# Reading a nanobody interface through side-chain swaps

The target is the molybdopterin synthase sulfur carrier subunit from the TACK group.

Target sequence: MPKLAKVKVVFPSVIANVTAGEREIEVSASTLREVIDRLVAKYGDAIRDRIFDSSGNLRKLLNFYVNGKNVSFLKQLETQLKDGDKILILPTVSGG

Starting nanobody, numbered sequentially along the chain: EVQLVESGGGLVQAGGSLRLSCAASGFISNVLGDGWYRQAPGKQRVVVASIYRGGRTYYANSVKGRFTISRDNAKNTVYLQMNSLKPEDTAVYYCARIFQEGIYLDASWGQGTQVTVSS

In silico complex, binder last:
């Protein structure tokens, strides 16, 4: 089995309606893709629709950060995780 | 704890069908869903299909219309019916049971079953 990492996921308030008001959750997973699979199992298709487009790619409306680095500068969904990593989900802000 | 055992893999010609089974034994509370995942050589393990508590399903785009996930609660078994198989479906297939224990979302995994699709 691949080594699983225990990570924390922090949700933005703009998606509180699909996380039942939970602001953070802890997940055991190896990659960002697996983290999102766990979130979908818990919160249903509503969170999937916020995260993915119809082609299965990450929507540009949300940004995912692993320990402060945007995953667009890493391996996107295939970004490997380590114990203690913090995944921050933030809405995309137009302009600077 | 729960133990998951996959079966039904094998060698099949393109266009053929296989049915995978995932028998669960033991106990774990607060099960949120079950899924089939696959890992091709040199690639990351990815979700193929999921069936959630309540019966709602998800399929990866690459398998929609060809694969069907189902669950038999009386037998504590999850199935993946794979039709119209393609060589790119070749992978080790794993089942997983997704649950929440305390504050942690986690998964229990099977050992995997090999599916090989020849042209």
């Amino acid at each position: 089995m691949p080594k699983l990492a225990k990570v924390k996921v922090v949700f933005p308030s703009v998606i509180a309606n699909v996380t039942a008001g939970e602001r953070e959750i802890e997940v055991s997973a190896s990659t960002l893709r697996e983290v999102i699979d766990r979130l979908v199992a818990k919160y249903g298709d509503a969170i999937r629709d916020r995260i993915f487009d119809s082609s299965g790619n990450l929507r540009k409306l949300l940004n995912f950060y692993v320990n402060g680095k945007n995953v667009s500068f890493l391996k996107q969904l295939e970004t490997q995780l380590k114990d203690g990593d913090k995944i921050l989900i933030l809405p995309t802000v137009s302009g600077g | 704890e729960v133990q998951l055992v996959e079966s039904g893999g094998g060698l099949v010609q393109a266009g053929g069908s296989l049915r995978l089974s995932c028998a669960a034994s033991g106990f774990i509370s607060n099960v949120l869903g079950d899924g089939w995942y696959r890992q091709a050589p040199g690639k990351q393990r990815v979700v193929v299909a999921s069936i959630y508590r309540g019966g709602r399903t998800y399929y990866a785009n690459s398998v929609k219309g060809r694969f069907t996930i189902s669950r038999d609660n009386a037998k504590n078994t999850v199935y993946l019916q794979m039709n119209s198989l393609k060589p790119e479906d070749t992978a080790v297939y794993y089942c997983a049971r997704i649950f929440q224990e305390g504050i942690y979302l986690d998964a229990s995994w099977g050992q995997g079953t090999q599916v090989t699709v020849s042209s």

Every structure and binding outcome here comes from computation, and none from measurement.

## CDR3 along the target's strands

Problem 1. The starting nanobody is the first template, the best design so far against which a mutant is compared. Its CDR3 residue Tyr104 rests against target Lys6 and Glu26 and hydrogen-bonds to Glu26. What does Tyr104Met do?

Solution. The swap is predicted to improve binding, and this mutant becomes the template. Met104 gives up the hydrogen bond but still touches both residues and also reaches target Val27 and Ser28. A flexible chain probably follows the strand more closely than a rigid ring.

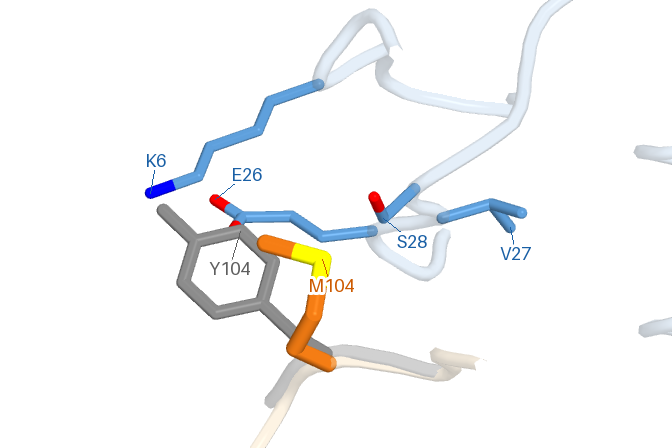
Tyr104Met, with the old side chain in gray, the new one in orange, and target Lys6, Glu26, Val27 and Ser28 in blue. In every panel, a dashed line is a polar contact in that particular model; a bond that most other predictions lack is treated as absent in the text.

## CDR2 and CDR3 at the helices and strands

Problem 2. In CDR2, Tyr58 lies against Arg48, a helical residue of the target. How does Tyr58Glu fare?

Solution. It is predicted to impair binding severely, so the template stands. No reliable bound structure emerges. Although glutamate could in principle pair with arginine, the broad face of a ring seems to matter more here than an opposite charge.

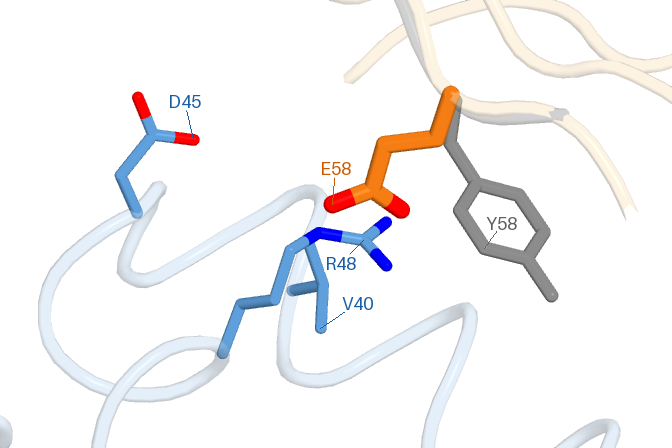
Tyr58Glu overlaid on the template's pose, with target Val40, Asp45 and Arg48.

Problem 3. Tyr52, also in CDR2, covers target Val40 and Ala41 and hydrogen-bonds to target Arg48. What follows from Tyr52Arg?

Solution. A large loss of binding is predicted, and Tyr52 stays. The mutant cannot be placed on the target with confidence. Arginine probably suits this small nonpolar patch poorly, and it would bring a positive charge near target Arg48.

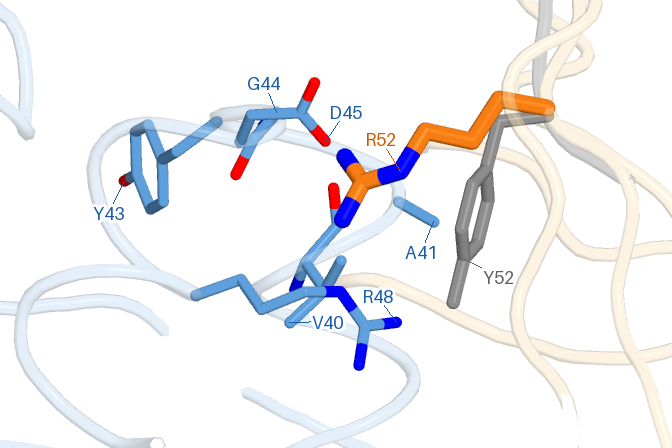
Tyr52Arg overlaid on the template's pose, near target Val40, Ala41, Asp45 and Arg48.

Problem 4. Back in CDR3, Met104 spans target Lys6, Glu26, Val27 and Ser28. How does Met104Phe compare?

Solution. This mutant is predicted to impair binding and is set aside. Phe104 retains the other contacts but misses target Val27, as tyrosine did. That suggests the position needs methionine's shape or flexibility as well as a nonpolar surface.

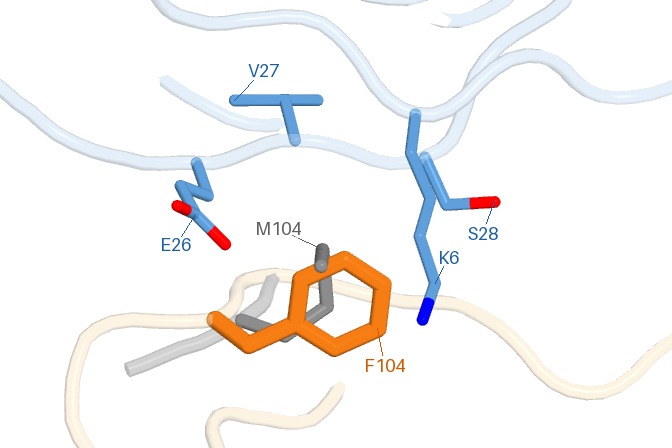
Met104Phe beside target Lys6, Glu26, Val27 and Ser28.

Problem 5. Binder Tyr52 offers nonpolar contact to target Val40 and Ala41 and a hydrogen bond to Arg48. What happens with Tyr52Asn?

Solution. Predicted binding falls sharply, and the template is unchanged. There is no trustworthy model of the complex. Asparagine can form hydrogen bonds, but it is probably too short and polar to cover the helix as the ring does.

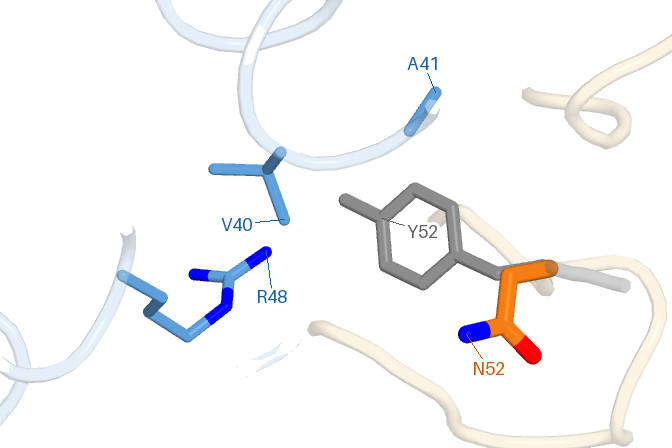
Tyr52Asn superimposed on the template's pose, with target Val40, Ala41 and Arg48.

## Around target Arg38 and Lys42

Problem 6. Leu32 in CDR1 sits against Ala41 and Lys42 on the target's helix. What is the effect of Leu32Phe?

Solution. The swap is predicted to impair binding greatly, so leucine remains. No dependable binding arrangement is found. Both side chains are hydrophobic, which points to shape: a wider, stiffer ring may not fit against the helix.

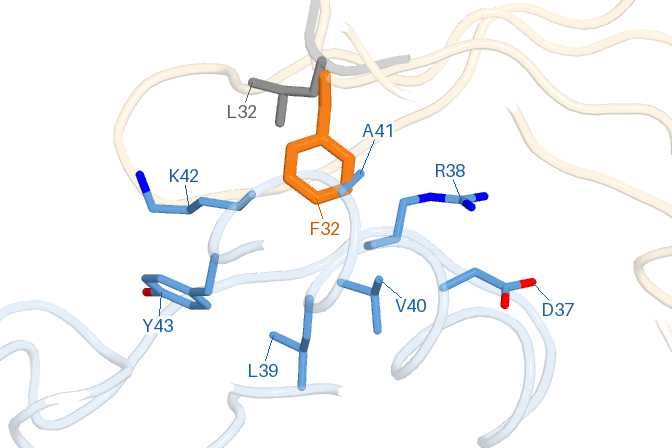
Leu32Phe overlaid on the template's pose, along target Asp37 through Tyr43.

Problem 7. Gln100 in CDR3 touches target Lys42 and hydrogen-bonds to it. How does Gln100Arg turn out?

Solution. Binding is predicted to be much weaker, and the swap is dropped. The mutant's position on the target is uncertain. Glutamine can accept a hydrogen bond from lysine, whereas arginine's side chain cannot and would probably repel it.

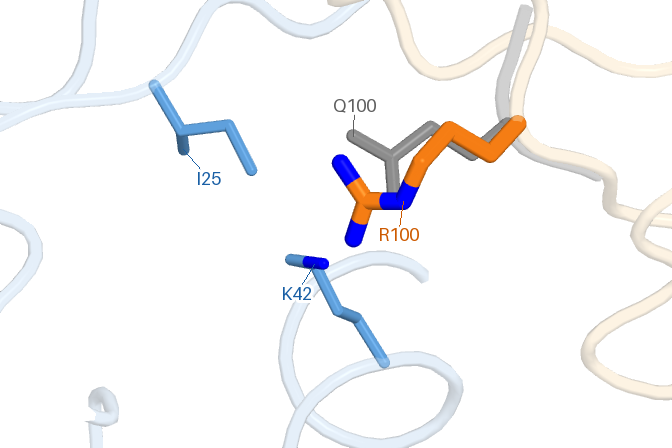
Gln100Arg superimposed on the template's pose, with target Ile25 and Lys42.

Problem 8. Gln100Asn keeps the binder's amide, which meets target Lys42, on a chain one carbon shorter. What is the result?

Solution. This too is predicted to impair binding strongly, leaving Gln100 in place. Without a reliable complex, the new contacts are unknown. Taken with the arginine mutant, the result suggests that the site needs a hydrogen-bond acceptor with glutamine's reach.

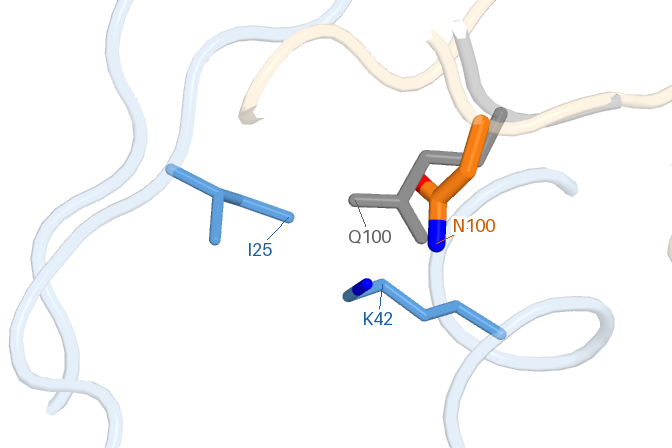
Gln100Asn near target Ile25 and Lys42.

Problem 9. Ala107 in CDR3 only grazes target Arg38. What does Ala107Trp do?

Solution. The prediction is a steep drop in binding, so alanine is retained. The complex no longer has a well-defined arrangement. Tryptophan can stack on arginine, but there may be no room for it here, since a light contact need not mean an empty pocket.

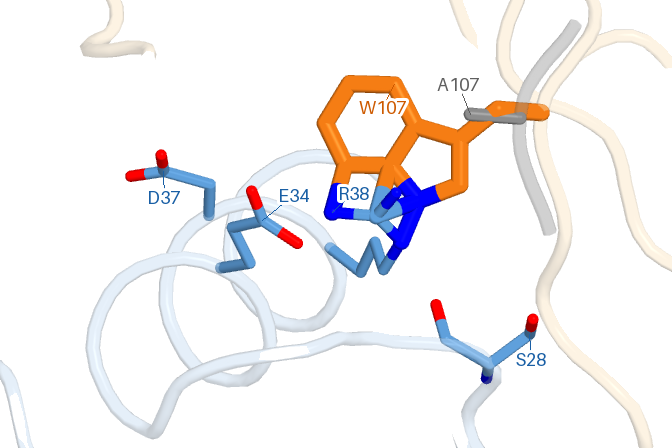
Ala107Trp among target Ser28, Glu34, Asp37 and Arg38.

## CDR2 at target Arg48

Problem 10. Tyr58Phe removes the hydroxyl from the binder ring that lies against target Arg48. How does binding respond?

Solution. It is predicted to stay about the same, and the template keeps tyrosine. Phe58 still leans on target Arg48, which suggests that the ring supplies the useful contact and the hydroxyl adds little.

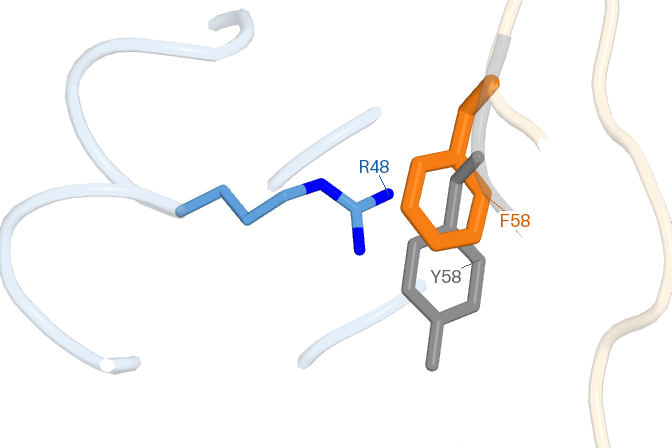
Tyr58Phe beside target Arg48.

Problem 11. Tyr58Trp puts a double ring at the same contact between the binder and target Arg48. What is the outcome?

Solution. Tryptophan is predicted to improve binding and joins Met104 in the template. Its partner is still target Arg48. The broader, electron-rich indole plausibly makes a better cation–π surface, consistent with phenylalanine being tolerated and glutamate faring badly.

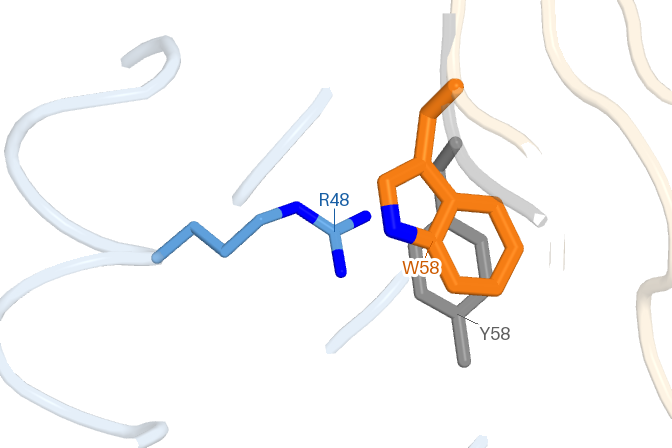
Tyr58Trp beside target Arg48.

## CDR3 at target Glu26

Problem 12. Binder Ile103 touches target Glu26, and their backbones share a hydrogen bond. What comes of Ile103Thr?

Solution. The mutant is predicted to improve binding and becomes the template. Thr103 makes a hydrogen bond to target Glu26 in place of the earlier contacts, and elsewhere binder Ile98 gains contact with target Arg38. A hydroxyl probably suits the acidic neighbor better than a hydrocarbon does, though a shift in the loop may also contribute.

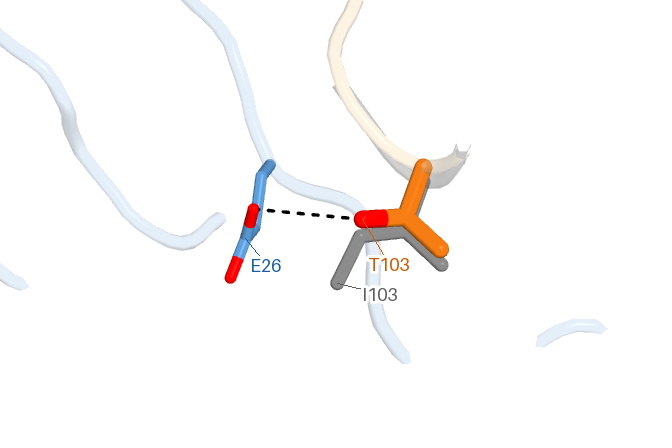
Ile103Thr next to target Glu26.

Problem 13. With Thr103 beside it, binder Met104 still covers target Lys6, Glu26, Val27 and Ser28. What does Met104Tyr do in this setting?

Solution. Restoring tyrosine is predicted to impair binding severely, so methionine stays. Tyr104 touches only target Lys6 and Glu26 and lacks the hydrogen bond it made in the starting design. The lost strand contacts are a likely cause. The gap between these two residues is wider than in the first mutant, suggesting that the surrounding sequence matters.

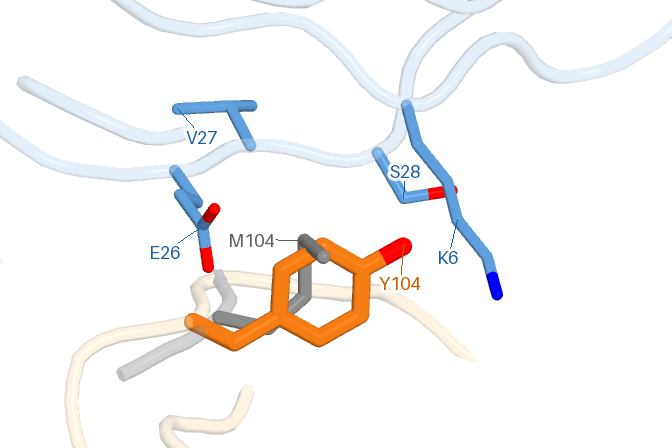
Met104Tyr with target Lys6, Glu26, Val27 and Ser28.

## Polar contacts at target Asp45 and Ser28

Problem 14. Arg56 in CDR2 rests against target Asp45 and forms a salt bridge with it. How does Arg56Lys compare?

Solution. Little change in binding is predicted, and arginine is kept. Lys56 loses the salt bridge and only brushes target Asp45. That pairing may contribute little, or a nearby positive charge may be enough.

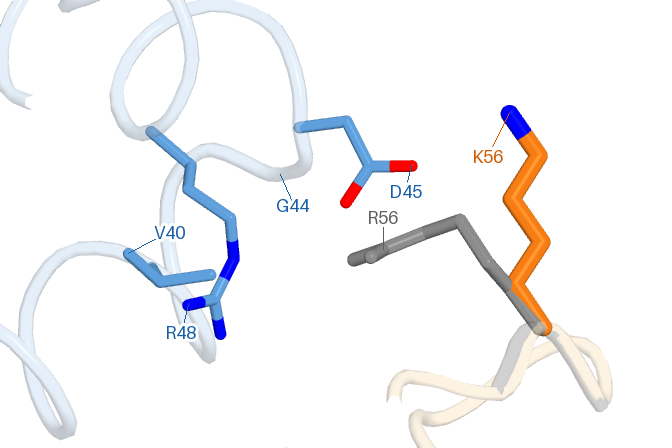
Arg56Lys with target Val40, Gly44, Asp45 and Arg48.

Problem 15. Asp106 in CDR3 touches target Ser28 and hydrogen-bonds to it. What happens with Asp106Asn?

Solution. Predicted binding is essentially unchanged, and the swap is not carried forward. Asn106 keeps both interactions, so the negative charge appears dispensable. Elsewhere, binder Trp109 picks up contact with target Met1, while binder Tyr52 loses contact with target Val40.

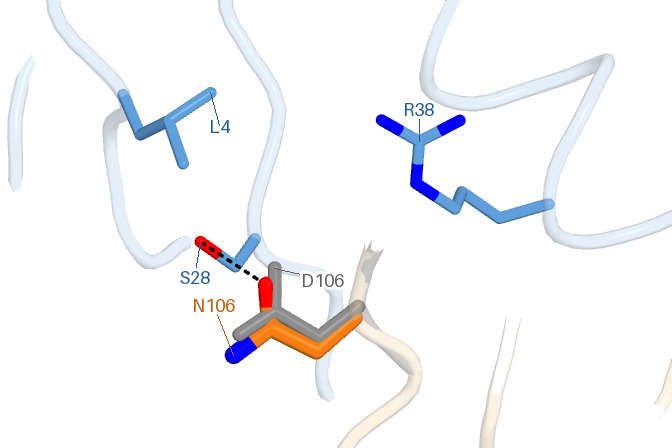
Asp106Asn near target Leu4, Ser28 and Arg38.

## The helix face and its neighboring strand

Problem 16. Leu105 in CDR3 nestles among target Ile25, Val27, Arg38, Leu39 and Lys42, while its backbone hydrogen-bonds to the backbones of target Glu26 and Ser28. What is the effect of Leu105Glu?

Solution. Glutamate is predicted to impair binding drastically, and leucine stays. No credible bound structure results. Burying a charge in the largely nonpolar groove between strand and helix is probably costly and could also disturb the backbone pairing.

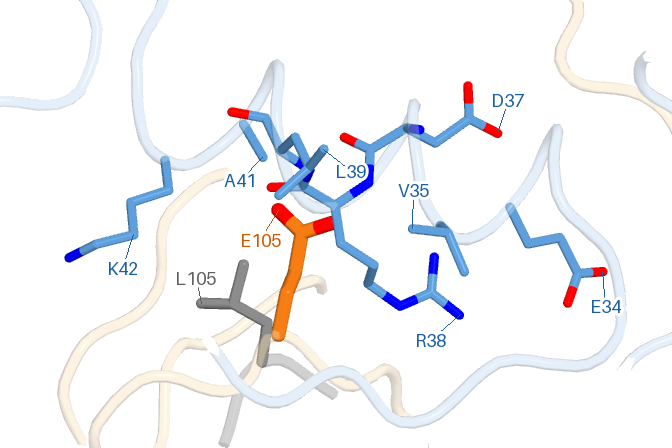
Leu105Glu overlaid on the template's pose, near target Glu34, Arg38, Leu39 and Lys42.

Problem 17. In the current template, binder Tyr52 lies over target Val40 and Ala41. How does Tyr52Val fare?

Solution. Far weaker binding is predicted, so tyrosine remains. Val52 hardly reaches either residue. Alongside the arginine and asparagine mutants, this suggests that the position needs a large aromatic surface, which a small hydrophobic group cannot supply.

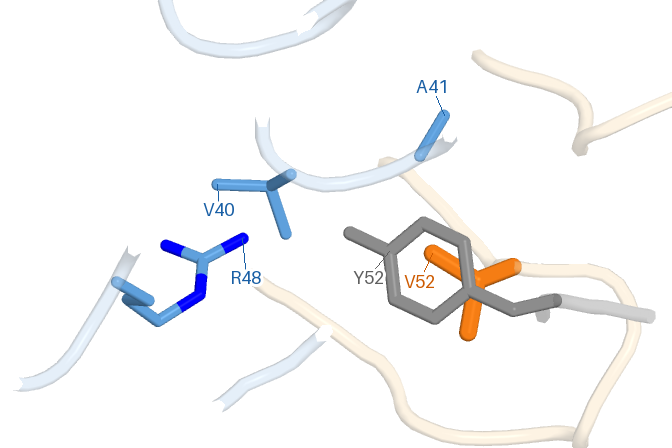
Tyr52Val with target Val40, Ala41 and Arg48.

Problem 18. Binder Thr103 hydrogen-bonds to target Glu26. Thr103Ser keeps the hydroxyl and removes a methyl group. What follows?

Solution. The swap is predicted to leave binding about level, and the template keeps threonine. Ser103 makes only faint contact with target Ile25 and Glu26. The contacts do not explain the tie, but it cautions against crediting threonine's advantage over isoleucine to its hydrogen bond alone.

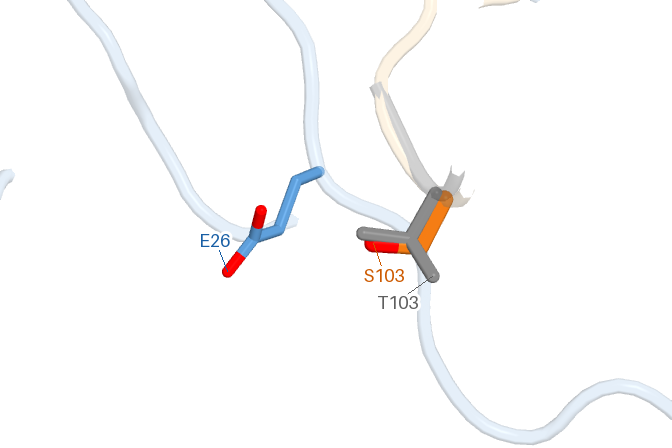
Thr103Ser next to target Glu26.

Problem 19. Ile98 in CDR3 presses against target Arg38 and Ala41. What does Ile98Asp do?

Solution. Aspartate is predicted to improve binding and enters the template. Asp98 forms a salt bridge with target Arg38 and still touches Ala41. Meanwhile, target Asp37 loses a hydrogen bond from binder Tyr37 and contact with binder Val47, and binder Arg56 sits less snugly against target Asp45. The new charge pair probably outweighs those losses.

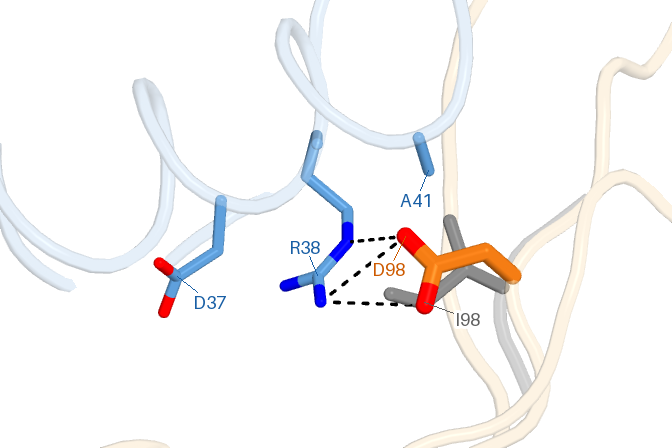
Ile98Asp with target Asp37, Arg38 and Ala41.

## The whole interface

The best design in the series carries Tyr58Trp/Ile98Asp/Ile103Thr/Tyr104Met. It is predicted to bind far better than the starting nanobody, and its interface is modelled with confidence.

Final sequence: EVQLVESGGGLVQAGGSLRLSCAASGFISNVLGDGWYRQAPGKQRVVVASIYRGGRTWYANSVKGRFTISRDNAKNTVYLQMNSLKPEDTAVYYCARDFQEGTMLDASWGQGTQVTVSS

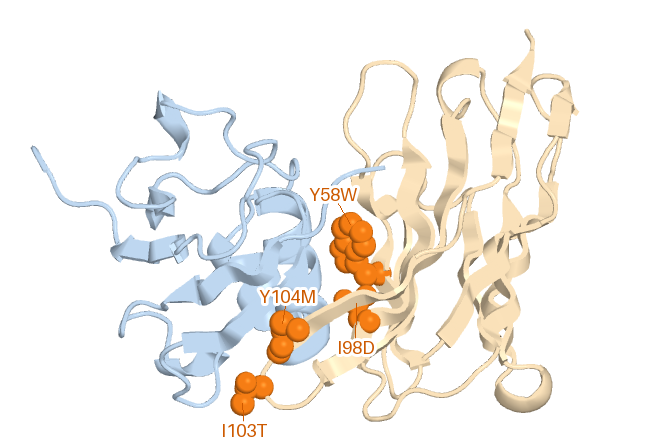
The final complex, with the target in pale blue, the binder in pale orange, and side chains that differ from the start as orange spheres.

Along the target's strand, the predictions favor a CDR3 anchored by Leu105, with its side chain in the groove and its backbone paired to target Glu26 and Ser28. They prefer flexible methionine at binder position 104 and a small hydroxyl-bearing residue at 103, and accept aspartate or asparagine at 106.

On the helical face, they favor binder Asp98 opposite target Arg38, and binder Gln100 and Leu32 beside target Lys42. In CDR2, they favor Tyr52 over target Val40 and an aromatic residue at 58, preferably tryptophan, against target Arg48. Arginine and lysine serve about equally at binder position 56.

The swaps to avoid, by these predictions, put aromatic rings at binder positions 32, 104 or 107, glutamate at 58 or 105, or arginine or a shorter side chain at 52 or 100. An acidic side chain helps modelled binding at 98, where it forms a salt bridge, but appears to be no substitute for the ring at 58 or the buried leucine at 105.